The target is a DUF3850 domain-containing protein from Aeromonas, and the sequence here may be just one domain of it: MIHELKIAPCYFSAVESGEKTFEIRDNRDRGFQKGDLVVLKEYDRKVPIESFRFTGKQITKVITYVTNYEQQPGFVVFAMADPDQISKEHAV

The starting design is a mostly helical minibinder of 83 residues: GEEDEDDYPTDDEREAIQHLFLTGNLGDEAPLRKIRPRNARRLVNVLRRAARQETNPKLKAELRALLRMARRAQRAVERVAAQ

The site lies across the target's strands, where F22, I24, Y65, F75 and V77 offer a largely hydrophobic surface. Around it are a helix carrying Y11, the polar stretch from R25 to R28, and a loop through P73 and G74. All structures and outcomes below are computer predictions, and none has been measured. Each step changes the binder and is compared with the baseline, the best design so far.

The first step is Y8G, in the binder's opening loop, where the tyrosine rests against the target's N27, R28 and P73. Predicted binding is reduced. Glycine only grazes R28 and P73, and the binder's D7 slips off P73 too. Losing the ring probably costs both contact surface and loop stiffness.

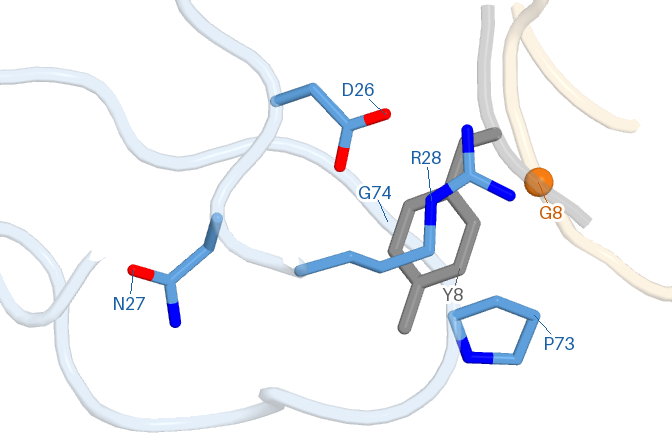
Y8G near the target's N27, R28 and P73, with the old side chain gray, the new one orange and target residues blue. Only one of the repeated predictions is pictured each time, with dashes for its possible hydrogen bonds; the description keeps to bonds found in a majority of the models.

Next come R38K and V46L in helix 3. R38 has no lasting contact with the target, while V46 lies against its T67. The pair gives a predicted gain and becomes the baseline. K38 stays clear, L46 keeps T67, and the binder's I17 now meets the target's I24. The longer leucine may fill the space better, though neither change is tested alone.

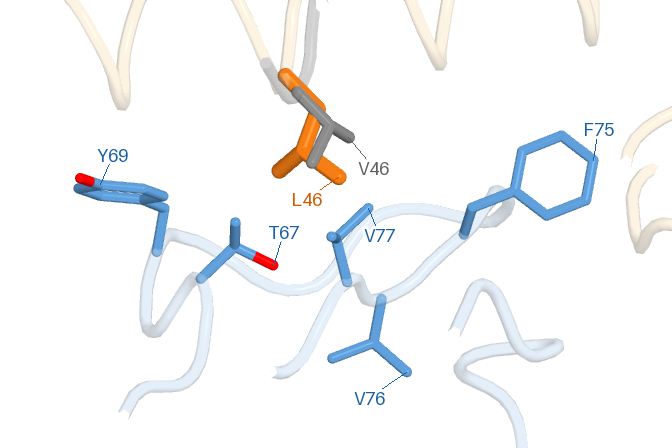
V46L beside the target's T67, Y69 and F75.

In helix 4, L59V and E62M replace residues that both touch the target's F22, with L59 also reaching Y65. Predicted affinity is far lower, and the binder has no reliable placement. Valine may be too short to cover the two rings, but the methionine could also be responsible.

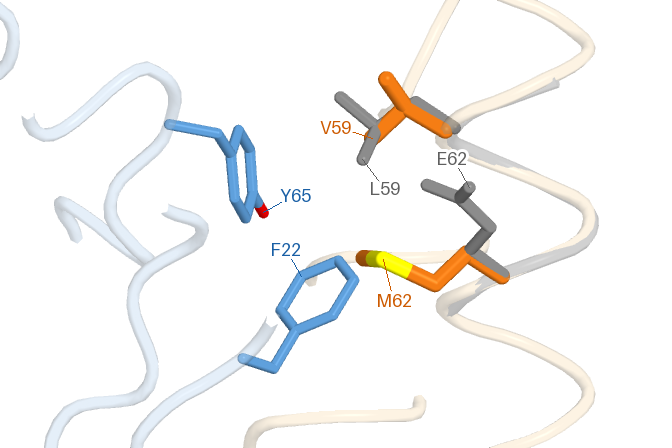
L59V and E62M laid onto the earlier design's pose, by the target's F22 and Y65.

A50G removes a helix 3 methyl group that only brushes the target's Y65 and T67. The predicted loss is large, despite a new backbone hydrogen bond to the target's Y69. Glycine tends to destabilize helices, which may matter more than that bond.

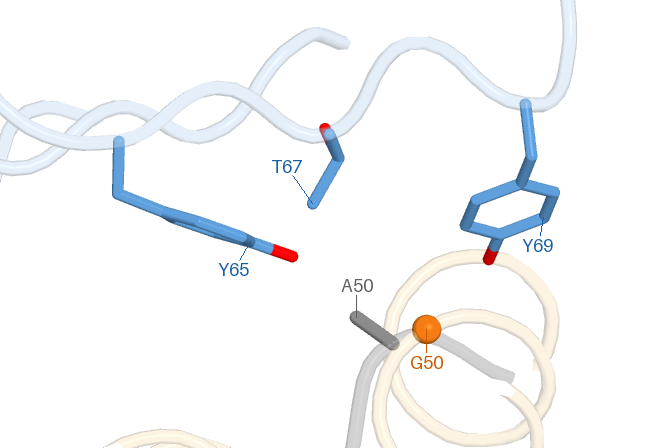
A50G with the target's Y65, T67 and Y69.

N39Q lengthens a helix 3 side chain that sits on the target's F75. This is a better predicted binder, so Q39 joins the baseline. The glutamine itself hardly touches G74 and F75, but the binder's D7 makes a backbone hydrogen bond with G74, while its R42 leaves P73. Any benefit seems indirect.

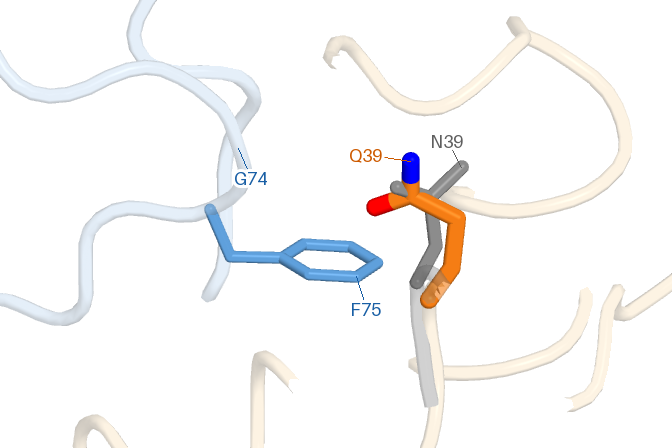
N39Q next to the target's G74 and F75.

L66I swaps in an isomer where helix 4 meets the target's F22. It is predicted to weaken binding. Isoleucine still touches F22, but the binder's L46 loses the target's F75. Branching close to the backbone may shift how the helices sit.

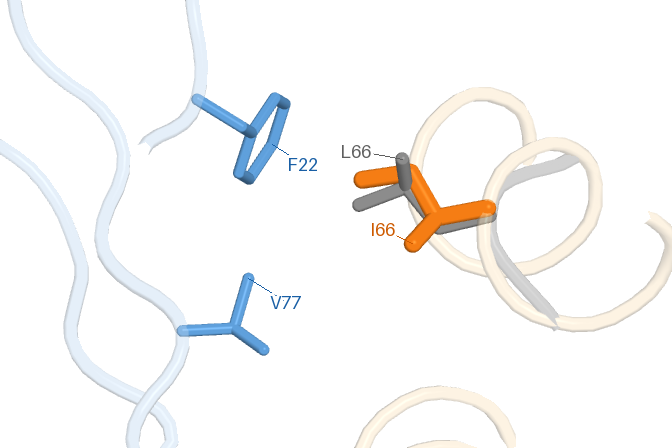
L66I near the target's F22 and V77.

E3T, in the opening loop, and R42Y, in helix 3, alter two residues with no persistent target contact. The result is a much poorer predicted binder. Yet Y42 lies against the target's P73, G74 and F75 and hydrogen bonds to N68 and the P73 backbone, while T3 stays free. The binder's L46 loses F75, but the contacts hardly explain so large a drop.

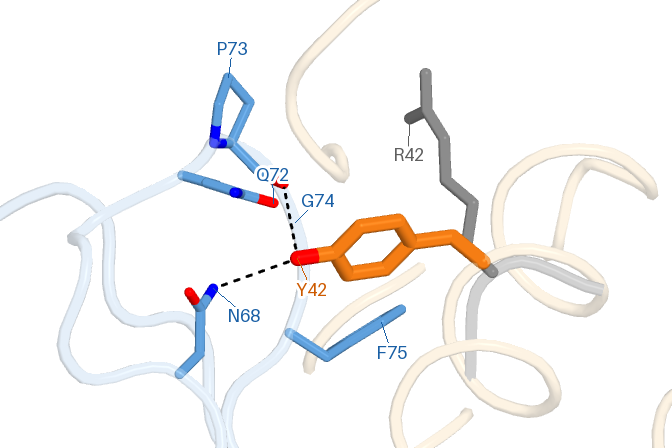
R42Y among the target's N68, P73, G74 and F75.

L22M and L46F follow. In helix 1, L22 covers the target's C10 and Y11, while L46 spans its T67 and F75. Predicted binding is sharply reduced, and no dependable arrangement emerges. A phenyl ring may be too bulky at 46, although the effect of methionine cannot be separated out.

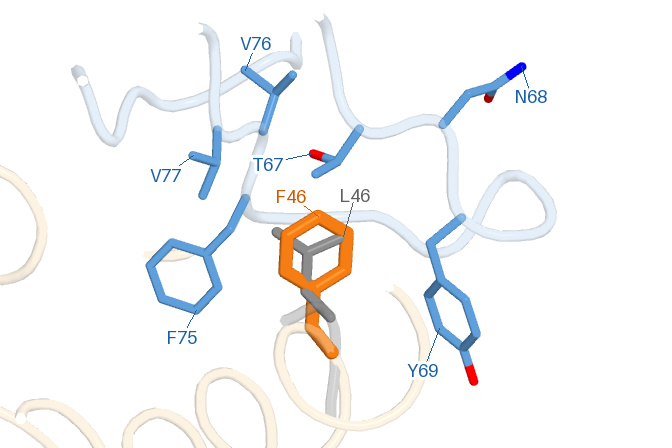
L46F with the target's T67, F75 and V77.

Now R42Y is tried alone, again replacing an arginine with no firm hold on the target. Predicted affinity is lower. The ring lines the target from Q72 to F75 and hydrogen bonds to the Q72 backbone, while the binder's A50 loses T67. More contact at one position need not improve the whole interface.

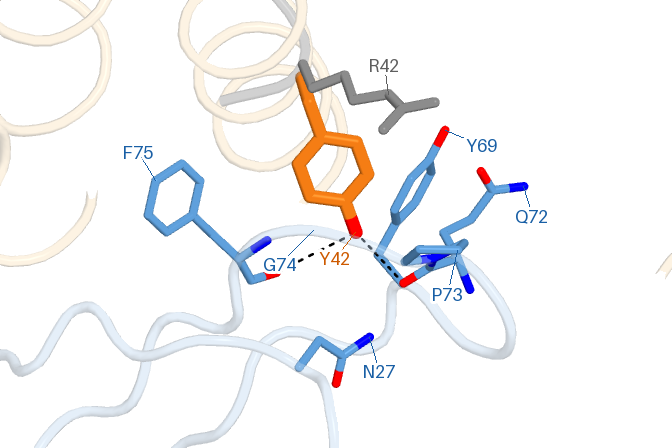
R42Y along the target's Q72, P73, G74 and F75.

L66V shortens the leucine resting on the target's F22. The outcome is a predicted loss. Valine keeps that contact, and the binder's D11 ends up near the target's like-charged D26. Valine and isoleucine both branch at the first side-chain carbon, which suggests that leucine's shape suits this helical position better.

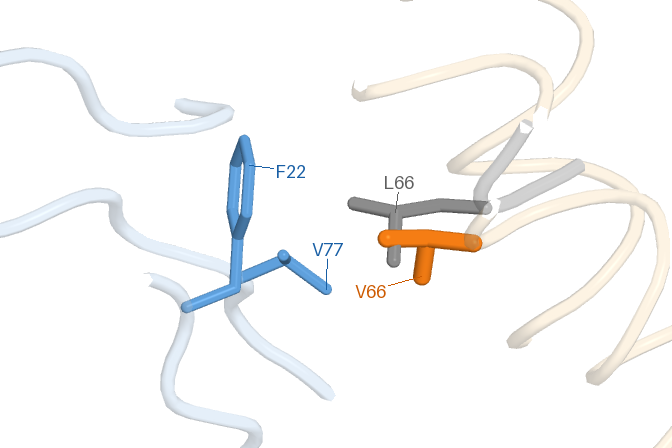
L66V by the target's F22 and V77.

E5F replaces a loop glutamate that forms a salt bridge with the target's R28. The change is predicted to weaken binding. Phenylalanine finds no stable partner, and the backbone bond from the binder's D7 to the target's G74 disappears, though the binder's P9 gains one to R28. The lost charge pair is a likely cause.

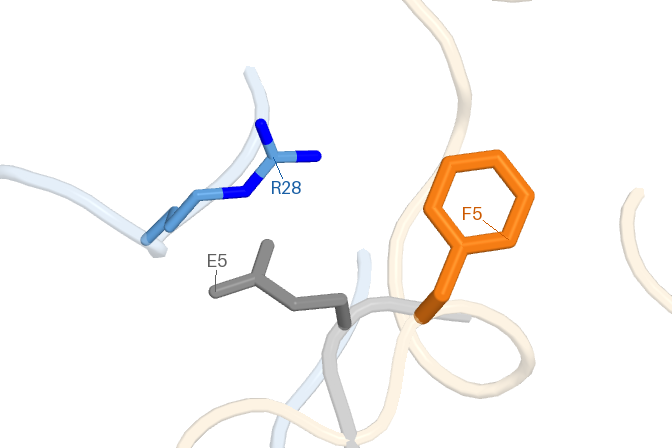
E5F and the target's R28.

P9I, Q18E and F21L arrive together. The loop residue P9 touches the target's D26, G74 and F75. In helix 1, Q18 touches the target's Y11 and hydrogen bonds to its I24 backbone, while F21 leans on I24. The variant is a poorer predicted binder. I9 loses G74, and L21 scarcely reaches I24. E18 gains a salt bridge with the target's K20, but leaves Y11 and sits near the negative E23. Thinner packing and charge repulsion could both contribute.

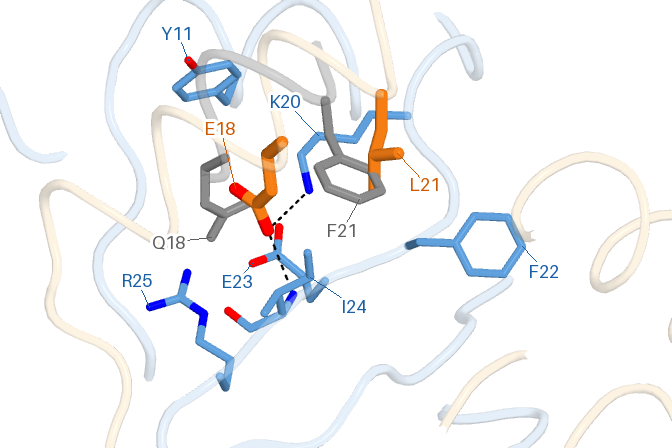
Q18E and F21L with the target's Y11, K20, E23 and I24.

Y8F, F21M and L59K change residues spread across the site: Y8 on the target's N27, R28 and P73, F21 on its I24, and L59 on its F22 and Y65. A large predicted loss follows, with no trustworthy docking position. Putting a charge in place of a hydrophobic contact at 59 is one plausible cause.

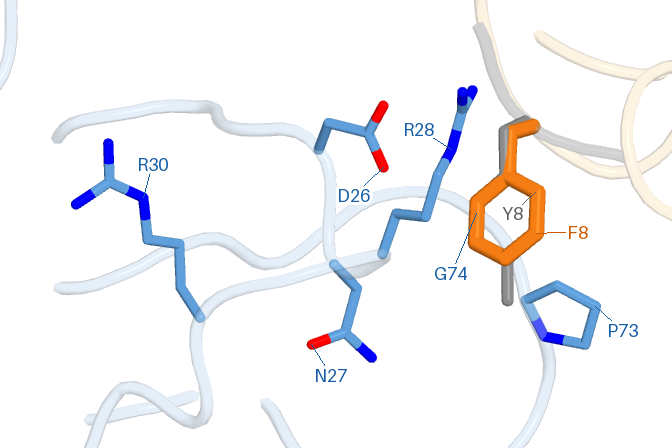
Y8F near the target's N27, R28 and P73.

Y8F is then combined with Q18N and E62R. Besides altering that same loop contact, this shortens the side chain reaching the target's Y11 and I24 and reverses the charge beside its F22. Predicted affinity falls steeply, and the binder's position is again uncertain. Both variants containing Y8F fare badly, but neither isolates the missing hydroxyl.

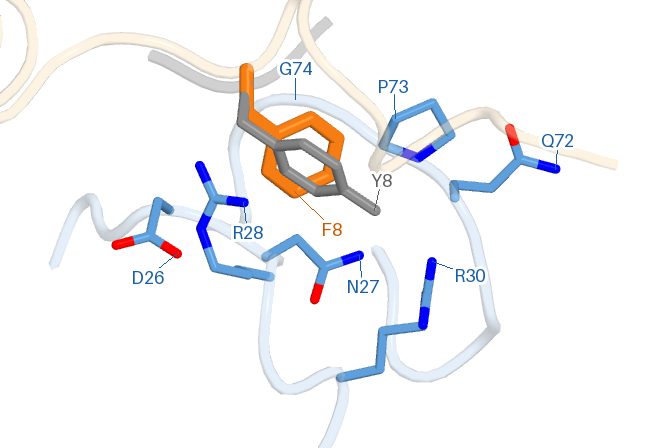
Y8F laid onto the earlier design's pose, near the target's N27, R28 and P73.

The next step combines E3T, R14Q and R42Y. E3 and R42 have no regular target partners, while R14 in helix 1 lies against the target's R25, positive beside positive. Predicted binding is improved, and all three enter the baseline. Q14 keeps R25 and hydrogen bonds to the target's D26 backbone. Y42 touches the target's E70 and Q72 through F75, with hydrogen bonds to N27 and the Q72 backbone, and T3 remains free.

E3T and R42Y without R14Q gave a large predicted loss from the same baseline, so R14Q makes the difference in this combination, perhaps by relieving repulsion. Its effect alone is untested.

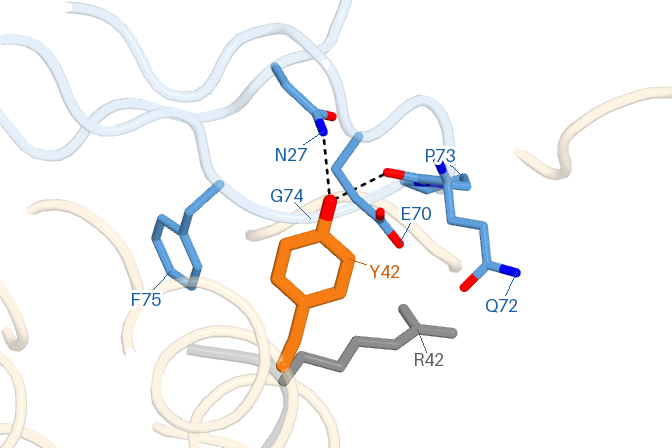
R42Y with the target's N27, E70 and Q72 through F75.

E5H, Y8R and L66F replace the salt bridge to the target's R28, the ring on its N27, R28 and P73, and the leucine on its F22. Together they are predicted to weaken binding greatly. H5 has no consistent partner, and R8 loses N27 while bringing positive charge up to R28. F66 keeps F22 and adds V77. The disrupted loop contacts may outweigh that addition, or the larger ring may itself fit poorly.

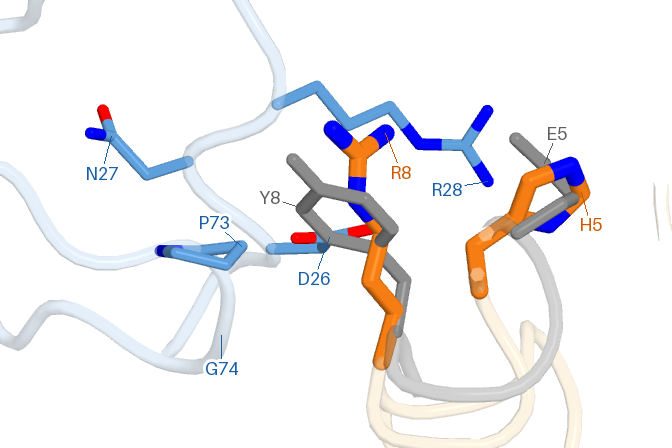
Y8R and E5H near the target's N27, R28 and P73.

L63F enlarges a helix 4 residue that touches the target's Y65. Predicted affinity is much lower, even though the ring reaches both F22 and Y65. Crowding is possible, but the contacts give no clear explanation.

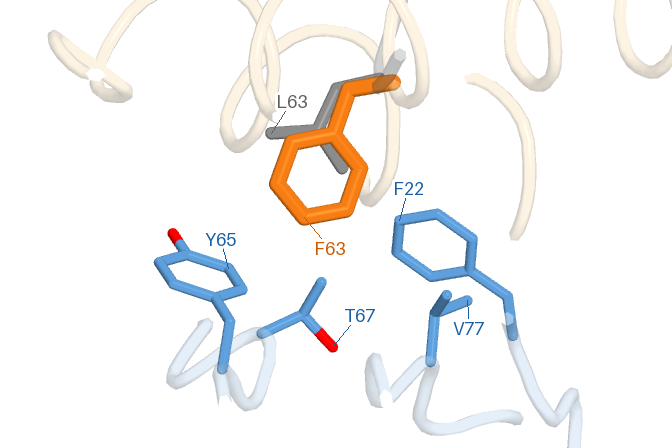
L63F beside the target's F22 and Y65.

E15I, Q18D and H19K all fall in helix 1. E15 and H19 hydrogen bond to the target's Y11, while Q18 touches Y11 and bonds to its E23 and I24 backbone. The predicted loss is severe. K19 keeps its backbone bond, but I15 only skims Y11, and D18 loses its hydrogen bonds while facing the like-charged E23. Dismantling this polar network is the likely reason.

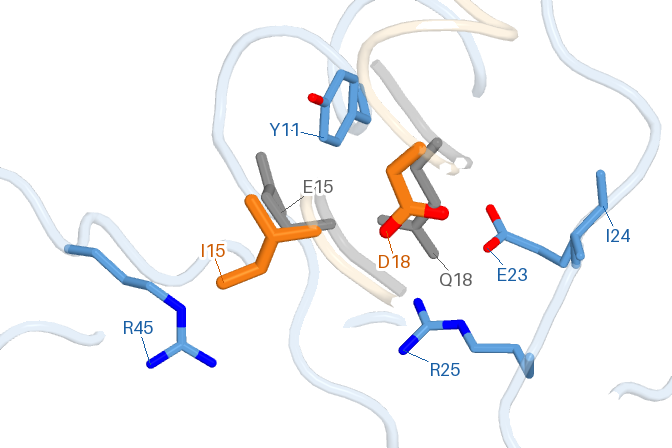
Q18D and E15I with the target's Y11, E23 and I24.

The best design carries E3T, R14Q, R38K, N39Q, R42Y and V46L. It is a far better predicted binder than the start, with a confidently modelled interface: GETDEDDYPTDDEQEAIQHLFLTGNLGDEAPLRKIRPKQARYLVNLLRRAARQETNPKLKAELRALLRMARRAQRAVERVAAQ

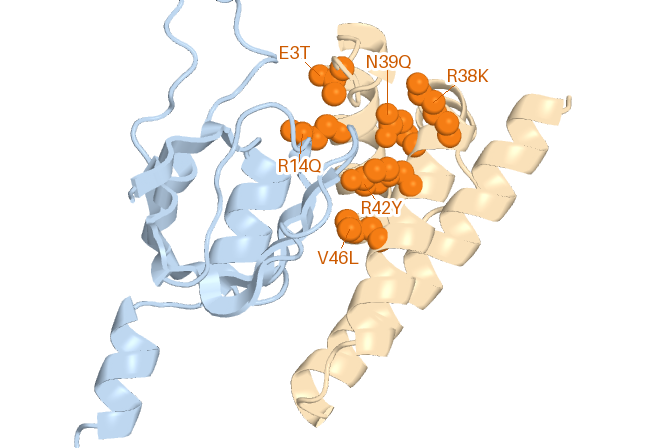
The final complex, with the target pale blue, the binder pale orange and side chains that differ from the start as orange spheres.

For this target, the predictions favor a hydrophobic center built largely from leucine: binder positions 59, 63 and 66 over the target's F22 and Y65, and 43, 46 and 47 over its I24, F75, T67 and V77. I17 and F21 also cover the target's I24, and L22 covers its C10 and Y11.

Around that center, they favor binder Y8 and P9 against the target's loops, a negative E5 facing its R28, and hydrogen-bonding E15 and Q18 toward its Y11 and E23. A neutral Q14 suits the position beside the target's R25, and Y42 helps only in the combination that includes it. They disfavor glycine at binder positions 8 and 50, isoleucine or valine at 66, and a bulky ring at 63. Like charges near the target's E23, R25 or R28 also look best avoided, although that evidence comes from combined changes.